Interviewer: What surface of the target does the binder cover?

Designer: A mostly helical patch, with a short loop, on a DUF86 domain-containing protein from Microbacteriaceae. Every structure and binding outcome here is a prediction, not a measurement.

Interviewer: Here is the target: MTHEFDRTDALLADIRDLVRHANLITARGREVFFDRADRTQQLAAKAIVIDLQAAVERLPEGYRDRHPEVAWAELQAMRNYLANDYANTDYQIVWNTLVTDFPRLLVQLGIA

And the starting antibody Fv: VH: EVQLQQSGTVLARPGTSVKMSCKASGYIFIIYSIHWVKQRPGQGLEWIGSILPFNGKTNYKQKFKGKAKLTAVTSASTAYMEVNSLTNEDSAVYYCTRRELTGTLAYWGQGTLVTVSA VL: DIQMTQTTSSLSASLGDRVTIGCRASQDVGKALNWYQQKPDGAVRLLIYYANRLASGVPSRFSGSGSGTHFSLTISNLEQEDIGTYFCHQYYSRTLTFGSGTKLEIK

Modelled complex:
Amino acid sequence: MTHEFDRTDALLADIRDLVRHANLITARGREVFFDRADRTQQLAAKAIVIDLQAAVERLPEGYRDRHPEVAWAELQAMRNYLANDYANTDYQIVWNTLVTDFPRLLVQLGIA
Amino acid sequence: EVQLQQSGTVLARPGTSVKMSCKASGYIFIIYSIHWVKQRPGQGLEWIGSILPFNGKTNYKQKFKGKAKLTAVTSASTAYMEVNSLTNEDSAVYYCTRRELTGTLAYWGQGTLVTVSA
Amino acid sequence: DIQMTQTTSSLSASLGDRVTIGCRASQDVGKALNWYQQKPDGAVRLLIYYANRLASGVPSRFSGSGSGTHFSLTISNLEQEDIGTYFCHQYYSRTLTFGSGTKLEIK
């Protein structure tokens, strides 16, 4: 039984929804994100990046083959870094991912 | 801030090899591929190849397979390119650049000039 | 490999002019095409990504258009700082390729 086209649309919808939540975080501003007394935004953003990249990794090979311009291997490397990092996460990288990379990824995937 | 610092000018004789470096700072080295670009005097940009430090995977333009060798040392956040069997055609400026997740080449090293003369 | 052709190798224009630089791919690259400026000192700067998106910090007088195999970069209201060589770049395949470049000089 194949669910490839159903799962592709569902995964793309999940990716769009994750980026929508990332936009809520960035809209609250940089000062809120880097507030040392309240790490809620940083923890949420890290989870969003990990989940988005996991959803991207689950996209079917056929779909990924139609988008060779996307840096699939680098996305996997970032997820592995964030998921396996028991040391300090560089939240400036997380912030830049939300602000710059995610909007551009949506454009590349045609779901902006 | 993201910086790519390349090694200095090389004066080389034909038939020898050169190994140049690209030291990265300001980001997590292993998650972005490093690309190498050749530019001969008065000519355009020519892509040589890339390496992803996370897994060491390389890609090369066909004409540079066996001519250039890309490596990375993650503990030093440094990518290397070795060009062997040098000829006058290898006289060029060689750039390293980081590929963004979106496919752009937004951060460039300052270039390494290699001059091959008999 | 995907060949990128810039038929105009150099052009000369006056301050305030509008110039258009073309780029053609030997096969369909969708919108996986960037434009770069190389200053006379060798420094390279991203101008346009994904065929028509303006890179951060780049003046809005720069614009890109096209999809598939035909692309163009337009510079309106030309300024002295726009001197340099302009390259298109495809990243549709793992084997990246650049156009041969178009050198822009200001009269």

How are residues named?

Designer: Numbering is sequential along each chain. Binder residues carry VH or VL; all others are the target's. Each variant is compared with the parent sequence, the best design so far.

Interviewer: What does VL Tyr92Ile, in CDR-L3, do?

Designer: It is predicted to bind more weakly, so the parent sequence stays. Neither design docks reliably, so contacts cannot explain the cost of losing the ring.

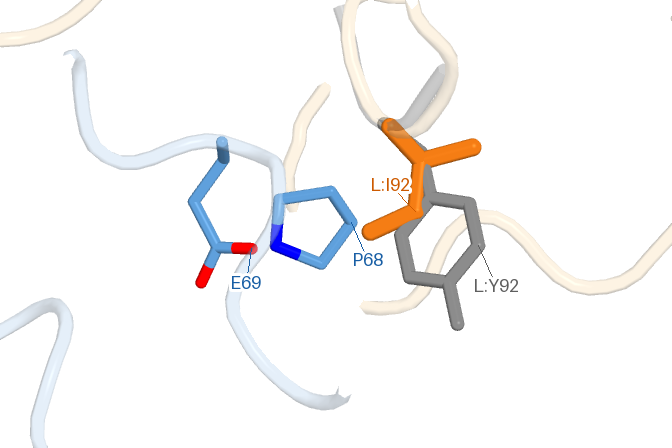
VL Tyr92Ile near Pro68 and Glu69, with the old side chain gray, the new one orange and target residues blue. In every panel, a dashed line is a polar contact in that particular model; some don't hold up in repeat predictions, and the text doesn't count them.

Interviewer: And VH Ile31Leu, in CDR-H1?

Designer: Predicted affinity is about the same, and it is not kept. The mutation only moves a branch in a hydrophobic side chain, and the binder's placement remains uncertain.

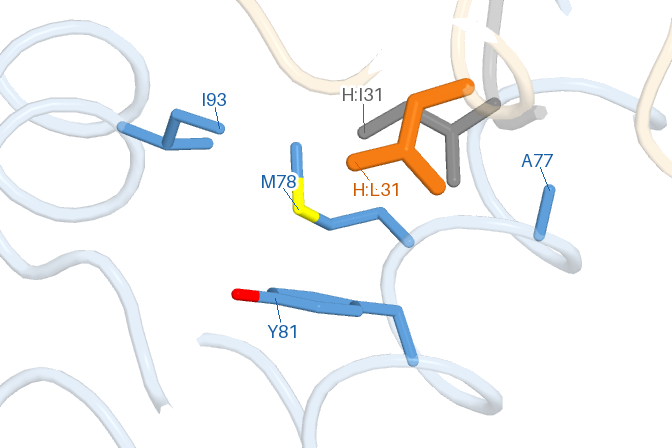
VH Ile31Leu beside Ala77, Met78, Tyr81 and Ile93.

Interviewer: How does VH Thr102Ala, in CDR-H3, fare?

Designer: It is predicted to bind more tightly and becomes the parent sequence. A credible complex now emerges, with the alanine against Arg104 and its backbone hydrogen-bonded to Gln108. The smaller side chain may let the loop settle close to that helix.

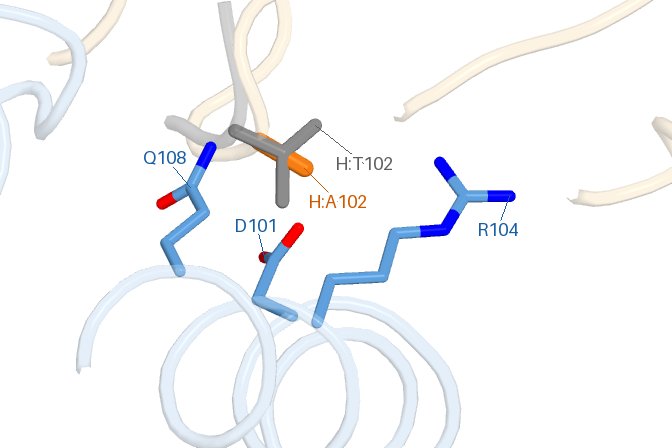
VH Thr102Ala with Asp101, Arg104 and Gln108.

Interviewer: What about VH Leu52Arg/Leu101Ser/Ala102Leu with VL Tyr49Gly?

Designer: That variant is predicted to bind far worse and is dropped. In the parent sequence, VH Leu52 of CDR-H2 touches Ala73, VH Leu101 lies against Glu74 and Asp101, and both VH Ala102 and the framework's VL Tyr49 meet Arg104. The variant has no dependable placement. Lost hydrophobic surface or crowding could be responsible, but no single mutation can be blamed.

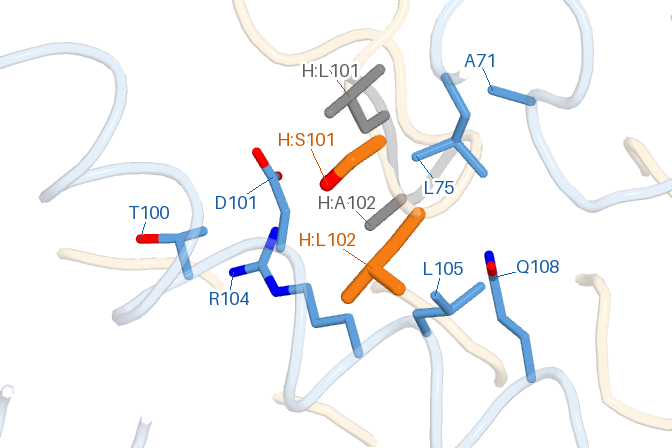
VH Leu101Ser/Ala102Leu laid onto the earlier design's pose, near Ala71, Leu75, Asp101, Arg104 and Gln108.

Interviewer: And VH Ile31Phe/Tyr32Ile/Leu101His with VL Ala32Tyr, in CDR-L1?

Designer: Predicted affinity is much lower, so the parent sequence stands. VH Ile31 nestles among Ala77, Met78 and Tyr81, VH Tyr32 grazes Glu74, Met78 and Asp101, and VL Ala32 rests on Glu69. With these and VH Leu101 replaced, the docking becomes unreliable, perhaps because the new rings do not fit.

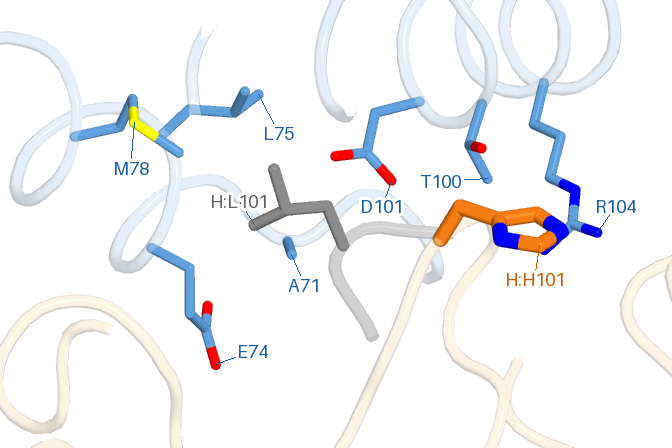
VH Leu101His laid onto the earlier design's pose, near Glu74, Leu75, Met78 and Asp101.

Interviewer: What happens with VL Tyr92Leu?

Designer: It is predicted to be damaging and is discarded. The tyrosine lies against Pro68, while leucine leaves the complex poorly defined. Isoleucine also lost ground here, which suggests that a branched hydrocarbon cannot replace a longer, polar-tipped side chain.

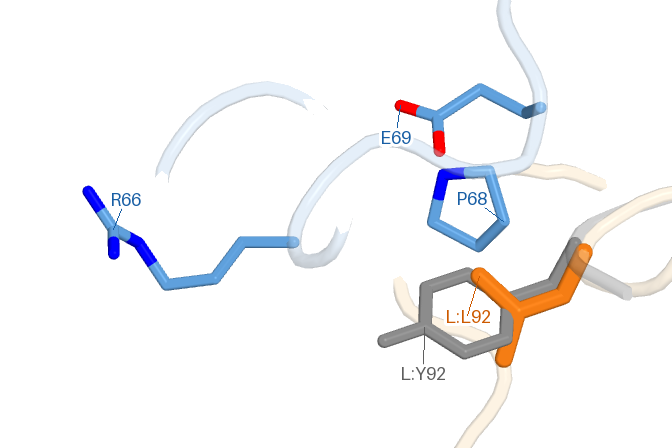
VL Tyr92Leu near Arg66, Pro68 and Glu69.

Interviewer: How about VH Tyr32Phe/Leu52Phe with VL Ala55Asp, in CDR-L2?

Designer: This variant is predicted to bind better, and all three mutations carry forward. VH Phe32 sits firmly on Met78 and Asp101, which the tyrosine only brushed. VH Phe52 covers Glu74 as well as Ala73. VL Asp55 forms a salt bridge with Arg104, where alanine made no lasting contact.

Elsewhere, VH Arg98 pairs with Asp101, VH Arg99 with Glu74, and VH Glu100 with Arg104, while VH Phe54 leaves Asn80 and VL Tyr50 leaves Val107. Closer packing and matched charges plausibly contribute, but the credit belongs to the set.

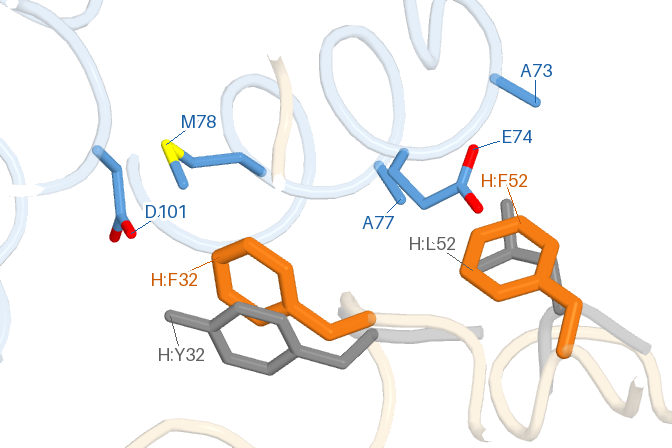
VH Tyr32Phe/Leu52Phe with Ala73, Glu74, Ala77, Met78 and Asp101.

Interviewer: What does VL Tyr92Arg do?

Designer: It is predicted to be tolerated, with no clear gain, so it is not adopted. Arginine keeps the Pro68 contact and adds a salt bridge to Glu69. Its long, polar-tipped chain seems an adequate substitute for tyrosine, but an extra charge pair need not raise predicted affinity.

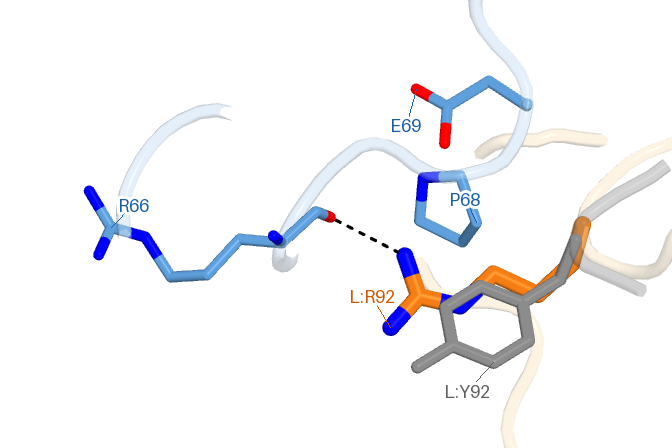
VL Tyr92Arg near Arg66, Pro68 and Glu69.

Interviewer: And VH Phe32Pro/Phe54Leu with VL Tyr50Arg?

Designer: The combination is predicted to bind much more weakly and is set aside. It removes aromatic rings from across the interface: VH Phe32 on Met78 and Asp101, VH Phe54 of CDR-H2 on Ala77, and VL Tyr50 of CDR-L2 on Gln108. No convincing complex remains. Proline might also distort CDR-H1, though the effects cannot be separated.

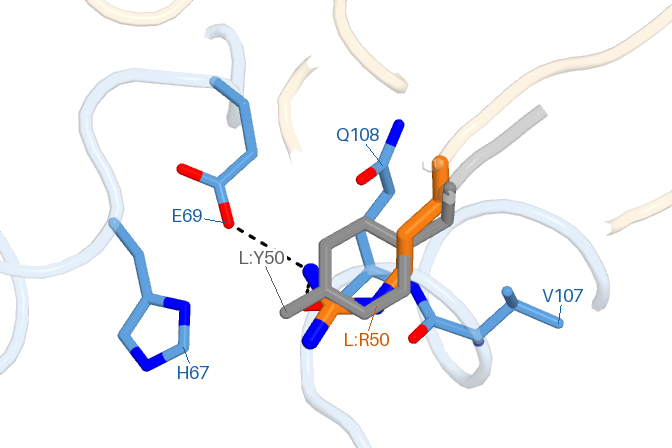
VL Tyr50Arg near His67, Glu69, Val107 and Gln108.

Interviewer: What about VH Phe54Leu/Gly103Pro with VL Ala32Val/Tyr49Gly?

Designer: These are predicted to be severely damaging together, and none is kept. The rings on Ala77 and Arg104 go, valine adds bulk beside Glu69, and proline stiffens CDR-H3 where glycine skims Glu69 and Ala71. Any of these could explain why the binder no longer finds a clear position.

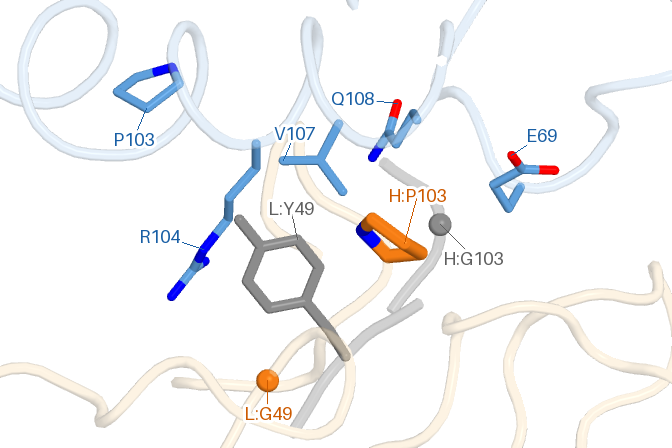
VH Gly103Pro and VL Tyr49Gly near Glu69, Arg104, Val107 and Gln108.

Interviewer: How do VH Ile31Val/Thr104Ile and VL Arg53Asn/Tyr92Arg fare together?

Designer: Predicted affinity is higher, making this the parent sequence. VH Val31 keeps Ala77 and Met78 and also meets Tyr81. In CDR-H3, VH Ile104 leans on Arg104, which threonine scarcely reached. In CDR-L2, VL Asn53 largely releases Val107, and VL Tyr49 picks it up. VL Arg92 contacts Pro68, pairs with Glu69 and hydrogen-bonds to the Arg66 backbone. Since that mutation made little difference alone, the gain probably needs at least one of the others.

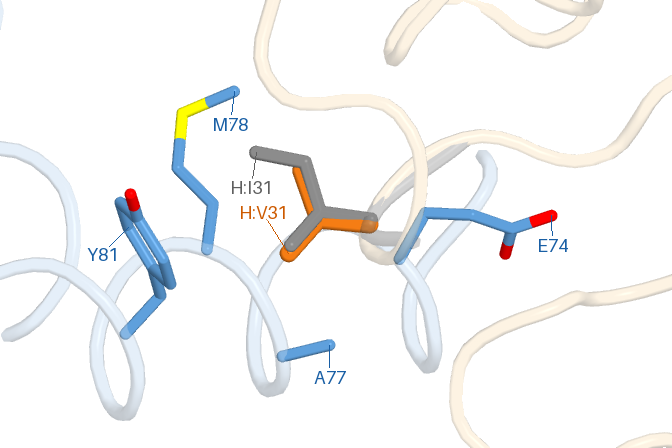
VH Ile31Val with Glu74, Ala77, Met78 and Tyr81.

Interviewer: And VH Ser33His/Gly103Glu with VL Tyr50Trp?

Designer: The variant is predicted to bind far worse and is not retained. VH Ser33, in CDR-H1, hydrogen-bonds to Glu74, VH Gly103 lies near acidic Glu69, and VL Tyr50 rests on Gln108. Every replacement is larger, and glutamate could repel Glu69. Crowding or charge may therefore be why the model cannot place it with confidence.

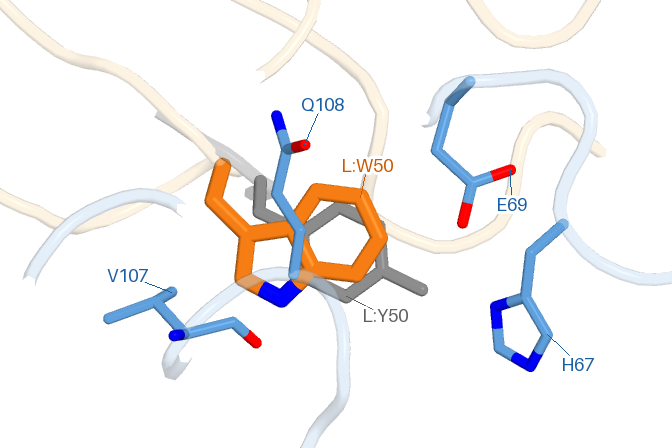
VL Tyr50Trp near His67, Glu69, Val107 and Gln108.

Interviewer: What does VH Glu100Leu, in CDR-H3, do?

Designer: It is predicted to be advantageous and joins the parent sequence. The glutamate forms a salt bridge with Arg104 but also sits close to Asp101, a like charge. Leucine gives up the bridge and rests against Asp101, so relief of repulsion plausibly outweighs the loss.

The loop adjusts too. VH Leu101 gains a backbone hydrogen bond to Asp101 and contact with Phe102 while leaving Met78 and Leu105, and VH Arg99 loses its hydrogen bond to the Glu69 backbone.

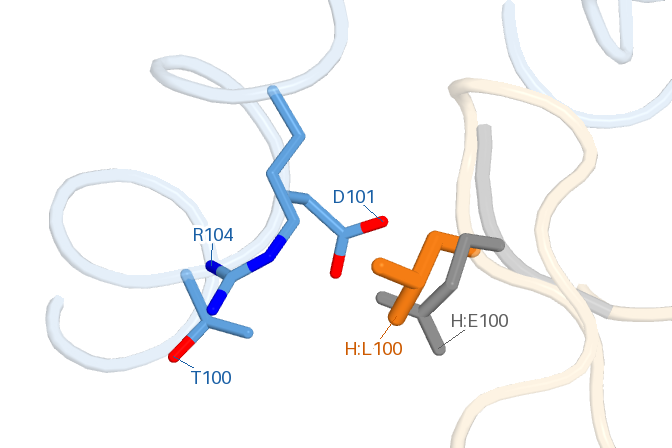
VH Glu100Leu with Thr100, Asp101 and Arg104.

Interviewer: And VH Phe54Tyr?

Designer: Predicted affinity is essentially unchanged, so phenylalanine stays. Either ring covers Ala77, and the hydroxyl appears to add nothing.

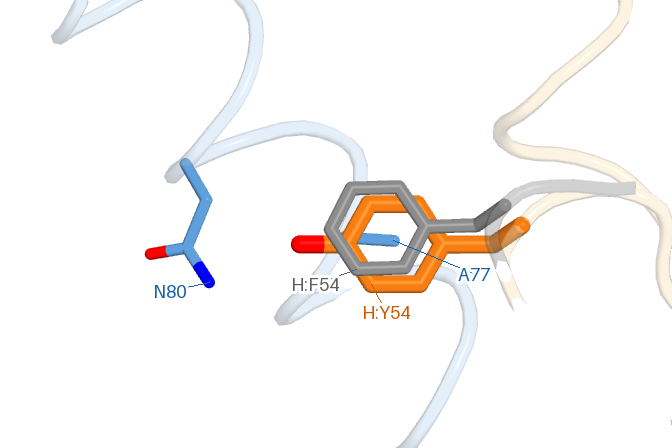
VH Phe54Tyr beside Ala77 and Asn80.

Interviewer: What about VL Thr95Val, in CDR-L3?

Designer: It is predicted to be neutral and is left out. The side chains are similar in shape, and neither makes lasting contact with the target.

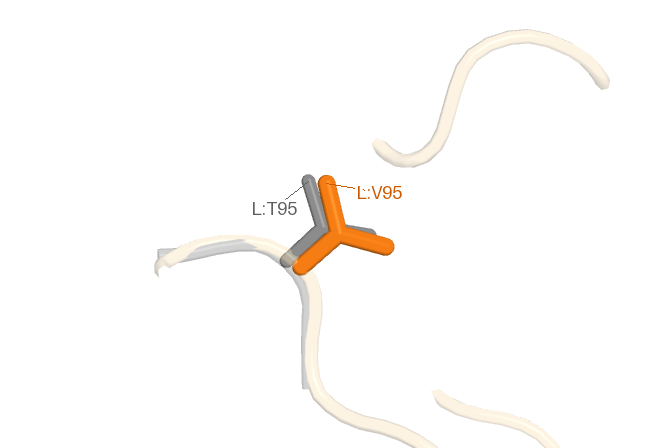
VL Thr95Val, with no target residue close enough to be drawn.

Interviewer: Which design comes out best overall?

Designer: The one with VH Ile31Val/Tyr32Phe/Leu52Phe/Glu100Leu/Thr102Ala/Thr104Ile and VL Arg53Asn/Ala55Asp/Tyr92Arg. It is predicted to bind far more tightly than the start, with a confidently modelled interface.

Its sequence is: VH: EVQLQQSGTVLARPGTSVKMSCKASGYIFIVFSIHWVKQRPGQGLEWIGSIFPFNGKTNYKQKFKGKAKLTAVTSASTAYMEVNSLTNEDSAVYYCTRRLLAGILAYWGQGTLVTVSA VL: DIQMTQTTSSLSASLGDRVTIGCRASQDVGKALNWYQQKPDGAVRLLIYYANNLDSGVPSRFSGSGSGTHFSLTISNLEQEDIGTYFCHQYRSRTLTFGSGTKLEIK

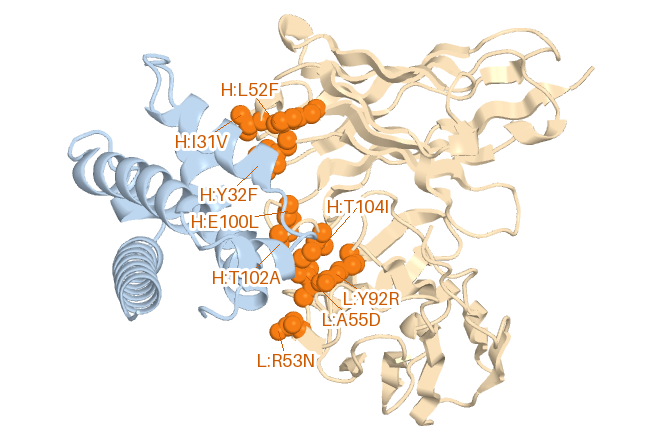
The whole final complex, with the target pale blue, the binder pale orange and side chains that differ from the start as orange spheres.

Interviewer: So what does this target want from a binder?

Designer: The predictions favor hydrophobic cover for Ala73, Ala77, Met78 and Tyr81, supplied by aliphatic VH Ile28, Ile30 and Val31 and aromatic VH Phe32, Phe52 and Phe54. Charged target residues get opposite partners: VH Arg98 for Asp101, VH Arg99 for Glu74, and VL Asp55 for Arg104. VH Ser33 adds a hydrogen bond to Glu74.

In CDR-H3, they favor uncharged VH Leu100 and Leu101 against Asp101, and small VH Ala102 and hydrophobic VH Ile104 against Arg104. VL Tyr49, Tyr50 and Tyr91 cover the area around Arg104, Val107 and Gln108, while tyrosine or arginine suits VL position 92, beside Pro68.

They disfavor an acid at VH position 100 and leucine or isoleucine at VL position 92. Stripping away interface rings, introducing prolines or enlarging VH Ser33, VH Gly103 and VL Ala32 also looks risky, though that evidence comes only from combined mutations.